Scientist: The target is a PadR N-terminal domain-containing transcription regulator from a Candidatus Bathyarchaeota archaeon: MDVGQQVEDLESLIKSEGLEGLIGETHRLILSSLEKGNKTATEVLREIEGKHYITSYWQVVRALLQLKRIRCVREVGRRRTETTTAGIEPIYAITANGRHLLKTLEKRRSRSRS

The starting design is a 79-residue minibinder: SEEEKRAEEIWAQIVALLEEYNDLLIKAEKVEKNKKEIKEVQGKLNAMFDKLFAPGYQGDPEDFEETRRLLKELAALLQ

A model of the two together, with the target as the first chain:
């Protein structure tokens, strides 16, 4: 019963949060990075900065917060770091919704690249 | 520890401001008026978030006040 609703639930959640049309390449890269393991925003930025024009740490944090709103990532802990303002960052994990969104974004990318 | 609690409080304050900014940025994508003024305020907010998230930032209350002022200015332009 509930399995058939996951795609509709995610699309409805994206719309209700006002994010339609705003989920794109940055979000795909973040989700792909988190699929390999739980990471802080600093670690995600380090992995993706050479693959896309990501210009700042706060933009990665912003994208993570958007993904959290649509339940595609969740915070699973905190870690000390020397590279952020506070010296402590959340650790993010991809969720089942996040894995579904990642597959959707990868499918769109394959079709667009002709 | 006391240092960890302060760090968490600073992080929480900055993230709360970023959440407000994100909500306004989403609205700004849908607004056709005041584009020049919106772009100018966005430039100031972007520079502020670069500062707020910089390594070693100590959580200056004046910066938080200025960020809130800029967010209010942006919200007014989006009406």
């Amino acid at each position: 019963m509930d399995v058939g609703q996951q795609v509709e639930d995610l699309e409805s959640l994206i719309k209700s949060e006002g994010l339609e049309g705003l989920i794109g390449e940055t979000h795909r890269l973040i989700l792909s990075s988190l699929e390999k393991g739980n990471k802080t925003a600093t670690e995600v930025l380090r992995e993706i900065e050479g693959k896309h024009y990501i210009t700042s740490y706060w933009q990665v944090v912003r994208a993570l917060l958007q993904l959290k709103r649509i339940r595609c990532v969740r915070e699973v802990g905190r870690r000390r770091t020397e590279t952020t303002t506070a010296g402590i960052e959340p650790i993010y994990a991809i969720t089942a919704n996040g894995r579904h969104l990642l597959k959707t974004l990868e499918k769109r990318r394959s079709r667009s690249r002709s | 520890s006391e240092e960890e609690k302060r760090a968490e409080e600073i992080w929480a304050q900055i993230v709360a401001l970023l959440e407000e900014y994100n909500d306004l940025l989403i609205k700004a994508e849908k607004v056709e008026k005041n584009k020049k003024e919106i772009k100018e305020v966005q430039g100031k907010l972007n520079a502020m978030f670069d500062k707020l998230f910089a390594p070693g930032y100590q959580g200056d209350p004046e910066d938080f006040e200025e960020t809130r002022r800029l967010l209010k200015e942006l919200a007014a332009l989006l009406q």

How does it sit?

Colleague: Every structure and outcome here is computed, with nothing measured in an assay. The binder's first helix lays Leu18 against the target's Trp58, Val61, Arg62 and Leu65, while Glu19 and Asp23 pair with target Arg69. Its second helix brings Phe49 and Phe53 against Trp58.

Scientist: What comes of N46W and D50F, in the second helix?

Colleague: The design is predicted to bind more tightly and becomes the incumbent. Asn46 touched the target's Trp58; tryptophan also reaches Gln59. Phe50 trades aspartate's hydrogen bond to Trp58 for packing against it and Ser56. Covering that ring more fully may help, though the changes share the credit.

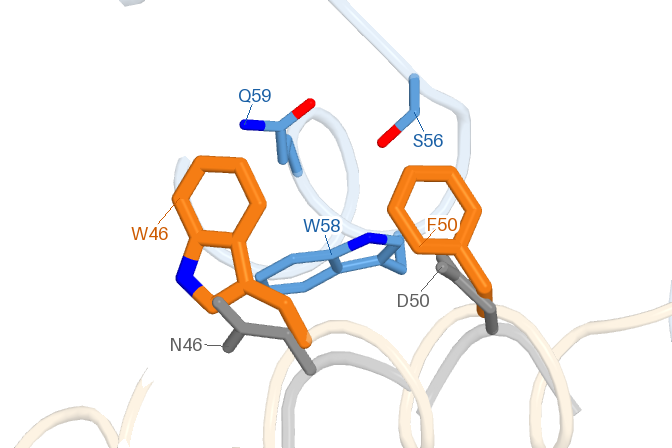
N46W and D50F beside target Ser56, Trp58 and Gln59, with old side chains gray, new ones orange and target residues blue. Dashes in these pictures mark polar contacts in a single prediction; the description keeps to bonds found in a majority of the models.

Scientist: And E8R with F49Y?

Colleague: Predicted binding is much weaker, so the incumbent stays. Glu8 grazed the target's Arg78 and Ile88, whereas arginine finds no steady partner, perhaps repelled by Arg78. Tyr49 still meets Trp58, but the binder's Leu18 loses target Leu65.

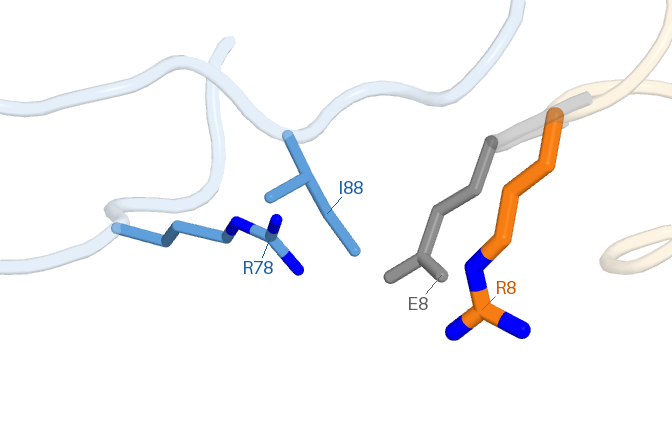
E8R with target Arg78 and Ile88.

Scientist: What about W11Y and F53R, one in each helix?

Colleague: That variant is predicted to bind far more weakly, and no reliable pose emerges. Trp11 lay against the target's Tyr57, Ala86 and Pro90, and Phe53 against Tyr57, Trp58 and Val61. Placing a charge on that hydrophobic patch could be costly.

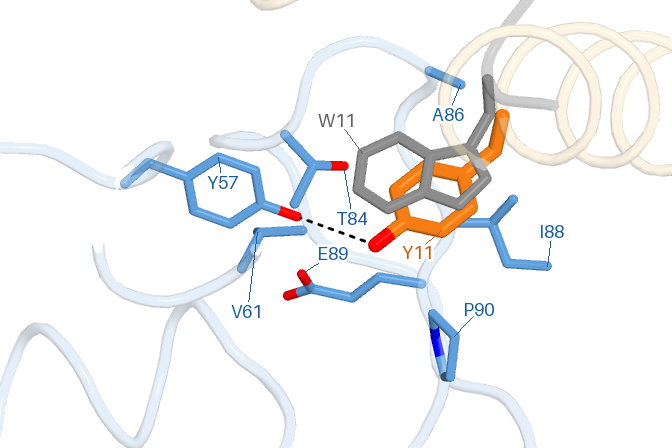
W11Y amid target Tyr57, Val61, Ala86 and Pro90.

Scientist: Suppose the step is F50L with F53Q?

Colleague: Much weaker binding is predicted, again without a trustworthy placement. Both binder rings rested on target Trp58, and smaller or polar replacements probably cover it less well.

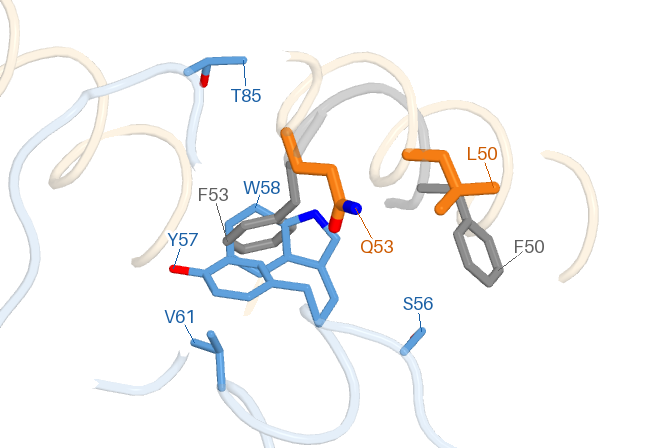
F53Q and F50L near target Ser56, Tyr57, Trp58 and Val61.

Scientist: How do L18Y and L25Q fare, in the first helix?

Colleague: They are predicted to weaken binding greatly, leaving the pose uncertain. Leu25 leaned on target Arg62, and Leu18 nestled among Trp58, Val61, Arg62 and Leu65, where tyrosine may be too bulky.

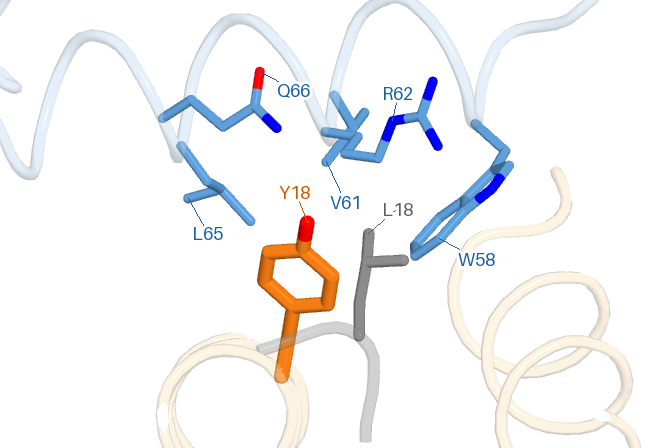
L18Y among target Trp58, Val61, Arg62 and Leu65.

Scientist: What happens with W11R and W46E?

Colleague: This design is predicted to bind more tightly and takes over as incumbent. Arg11 exchanges tryptophan's packing for a hydrogen bond to target Tyr57. Glu46 gives up Gln59, keeps Trp58 and forms a salt bridge with Arg62. These polar pairings apparently outweigh lost backbone hydrogen bonds to target Thr85.

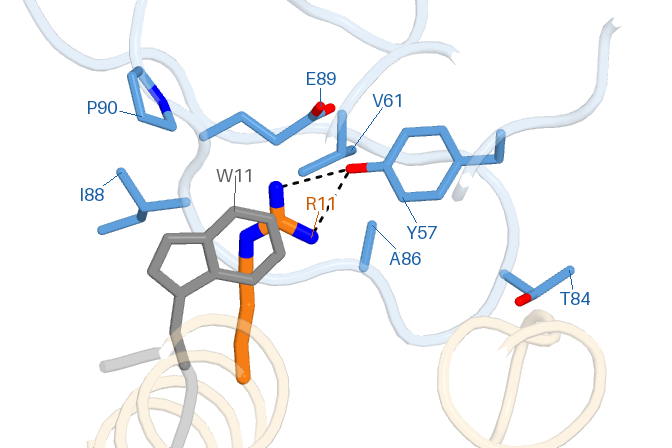
W11R with target Tyr57, Ala86, Glu89 and Pro90.

Scientist: Then R11I with D23E?

Colleague: Predicted binding becomes far weaker, with no dependable pose. Isoleucine cannot make Arg11's hydrogen bond to target Tyr57. Glutamate keeps Asp23's charge, but its extra length may misplace the salt bridge to target Arg69.

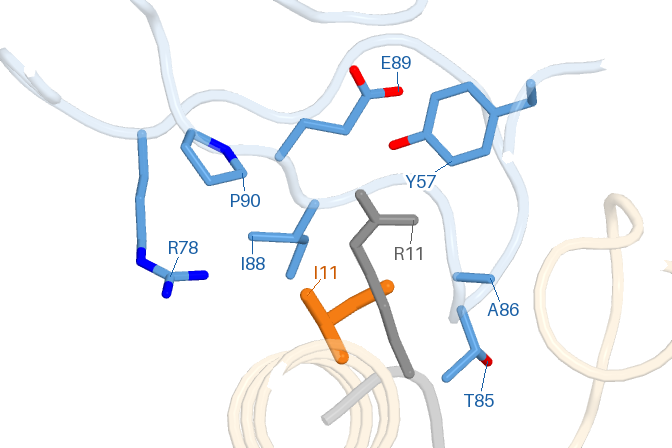
R11I near target Tyr57, Ala86 and Glu89.

Scientist: And E19I, plus P55N in the loop after the second helix?

Colleague: The pair is predicted to bind much more weakly, and its placement is unresolved. Glu19 touched the target's Leu65 and paired with Arg69, a charge isoleucine cannot answer. Pro55 only brushed target Thr84 and Thr85, though it may stiffen the loop.

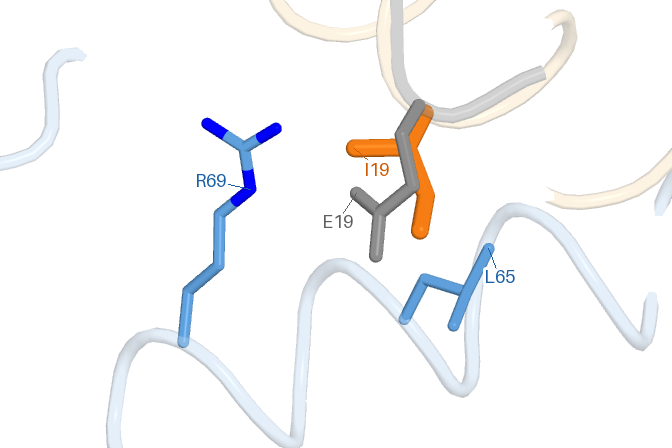
E19I laid onto the earlier design's pose, beside target Leu65 and Arg69.

Scientist: Where do E4Q and F49L lead?

Colleague: To far weaker predicted binding. Neutral Gln4 loses glutamate's salt bridge to target Arg80, and the binder's Glu8 loses its bridge to Arg78. Leu49 still touches Trp58, with a smaller surface. Either change could be responsible.

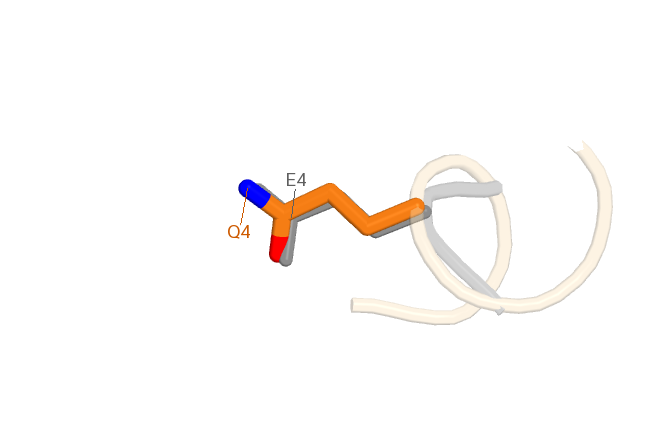
E4Q with the old binder laid onto the new pose, where no target residue is close enough to draw.

Scientist: What about L18Y paired with E29K?

Colleague: It is predicted to bind much more weakly, and the binder shifts. Tyr18 retains the target's Arg62 and Leu65 but loses Trp58 and Val61, while binder Asn22 lets go of Gln66. Lys29 bonds to target Gly18's backbone, where glutamate rested on Leu22. Tyrosine's bulk is again a suspect.

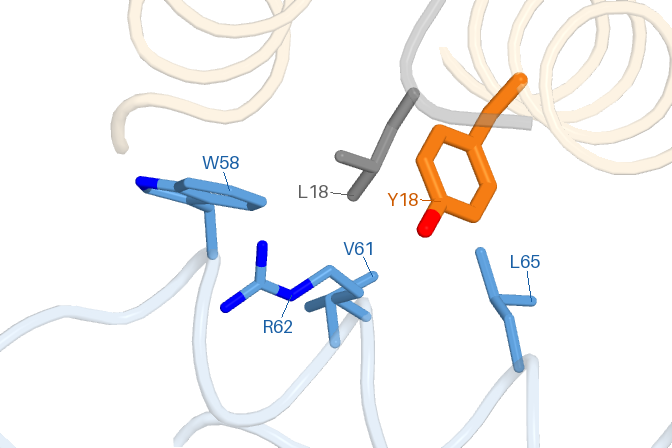
L18Y with target Trp58, Val61, Arg62 and Leu65.

Scientist: How about E8L with F50Y?

Colleague: Predicted binding is about the same, and the incumbent stands. Leu8 keeps target Ile88 without the salt bridge to Arg78, so that bridge seems dispensable. Tyr50 covers Ser56 and Trp58 as phenylalanine did.

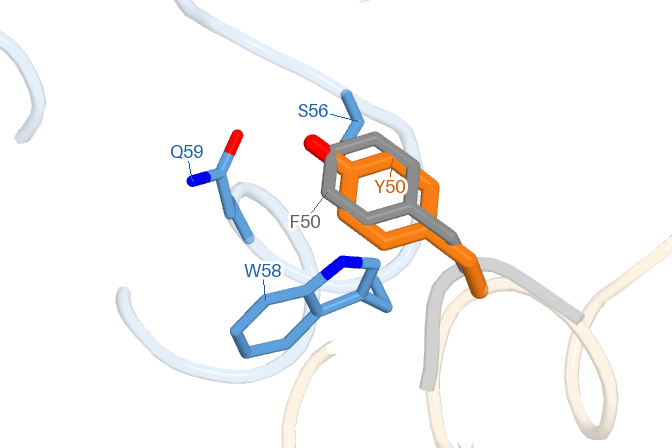
F50Y beside target Ser56, Trp58 and Gln59.

Scientist: And Y21Q with L25R?

Colleague: The binder is predicted to hold far more weakly, with no credible pose. Tyr21 only skimmed the target's Trp58 and Arg62. Leu25 packed against Arg62, so arginine there may bring like charges together.

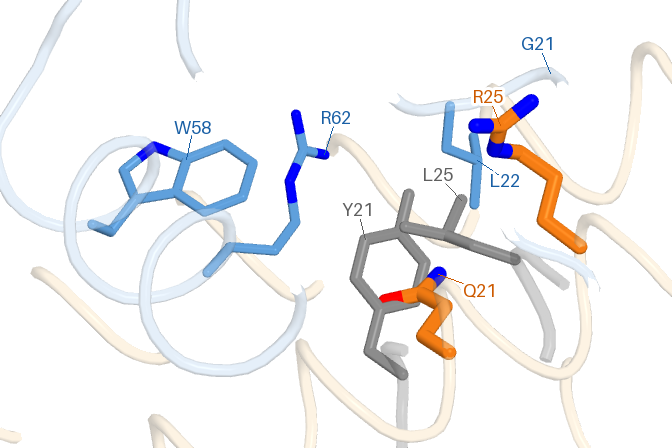
L25R and Y21Q laid onto the earlier design's pose, near target Leu22, Trp58 and Arg62.

Scientist: What do the neighboring changes F49Q and F50H do?

Colleague: Binding is predicted to be much weaker, and the model cannot place the binder confidently. Both phenylalanines lay against target Trp58, which probably prefers them to these more polar neighbors.

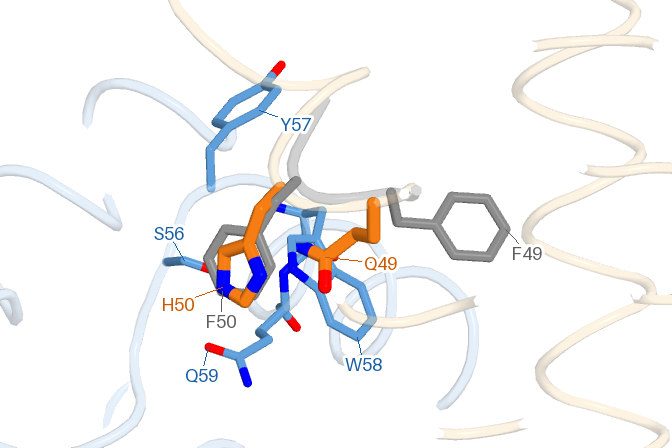
F49Q and F50H laid onto the earlier design's pose, by target Ser56, Tyr57 and Trp58.

Scientist: Now E8I with F50L?

Colleague: Predicted binding hardly moves, so neither is kept. Ile8 touches target Ile88 and forgoes the Arg78 bridge. Leu50 loses Ser56 but keeps Trp58. This tolerance points to F53Q as the likelier cause of the earlier drop with F50L, although the incumbent then was different.

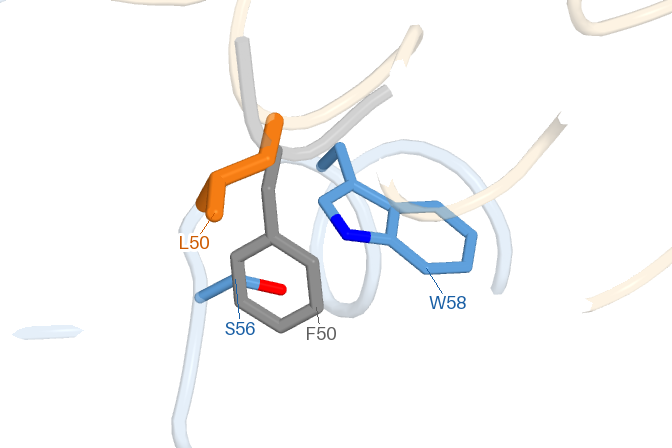
F50L with target Ser56 and Trp58.

Scientist: What of I14N and E19D?

Colleague: The design is predicted to bind more tightly, making it the new incumbent. Neither Ile14 nor Asn14 steadily touches the target. Asp19 keeps the Leu65 contact and Arg69 salt bridge, adding a backbone hydrogen bond with Arg69. Elsewhere, binder Arg11 pairs with target Glu89, and Asn22 bonds to Arg62's backbone. The shorter acid may seat the helix better, but its effect is not isolated.

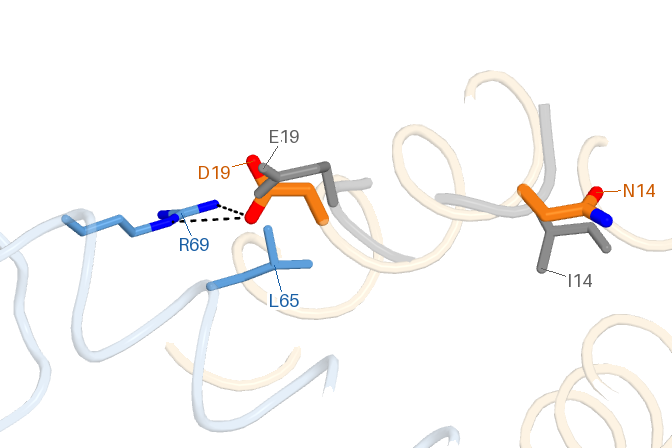
E19D and I14N, with target Leu65 and Arg69.

Scientist: And D23K with L52A?

Colleague: Far weaker binding is predicted. Lys23 puts a positive charge beside target Arg69, where aspartate made a salt bridge, and binder Asp19 loses Leu65 and the backbone bond. Ala52 gives up only a faint touch on target Thr85, so repulsion is the likelier explanation.

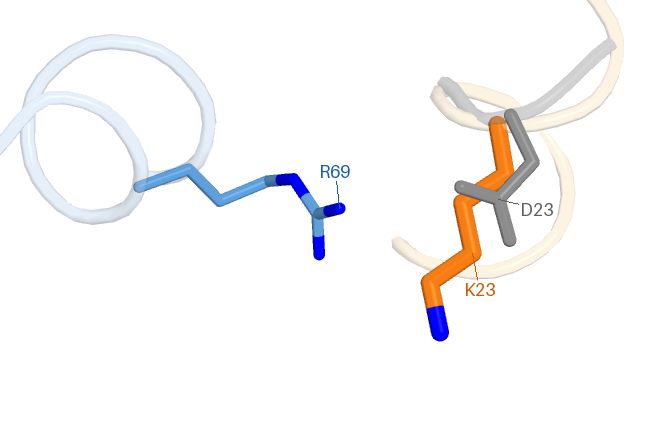
D23K beside target Arg69.

Scientist: Which design is best overall?

Colleague: The one carrying W11R, I14N, E19D, N46E and D50F, predicted to bind far more tightly than the start, with a confidently modelled interface: SEEEKRAEEIRAQNVALLDEYNDLLIKAEKVEKNKKEIKEVQGKLEAMFFKLFAPGYQGDPEDFEETRRLLKELAALLQ

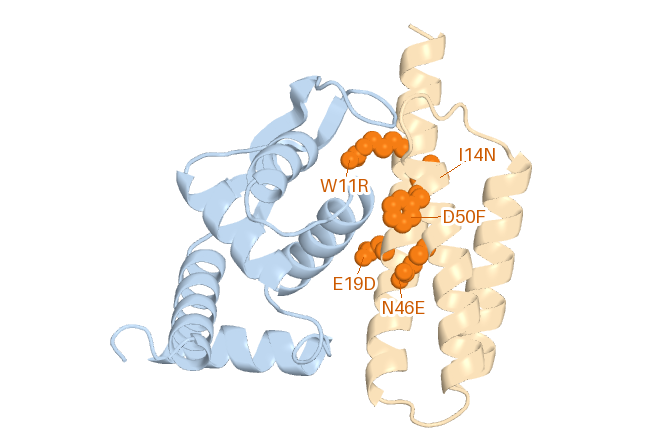
The whole final complex, with the target pale blue, the binder pale orange and side chains differing from the start as orange spheres.

Scientist: So what does this target want?

Colleague: The predictions favor hydrophobic cover around its Trp58: leucine at binder position 18, phenylalanines at 49 and 53, and phenylalanine, tyrosine or leucine at 50. Glu46 also rests there, and Leu25 lies against target Arg62.

Around that patch, they favor binder Asp19 and Asp23 facing Arg69, Glu4 facing Arg80, Asn22 bonding to Gln66, and Arg11 reaching Tyr57 and Glu89. Position 8 accepts glutamate, leucine or isoleucine.

They disfavor tyrosine at 18, polar replacements at 49 and 53, and positive charges at 8, 23 or 25, near the target's arginines. Because every step pairs changes, each preference remains an inference.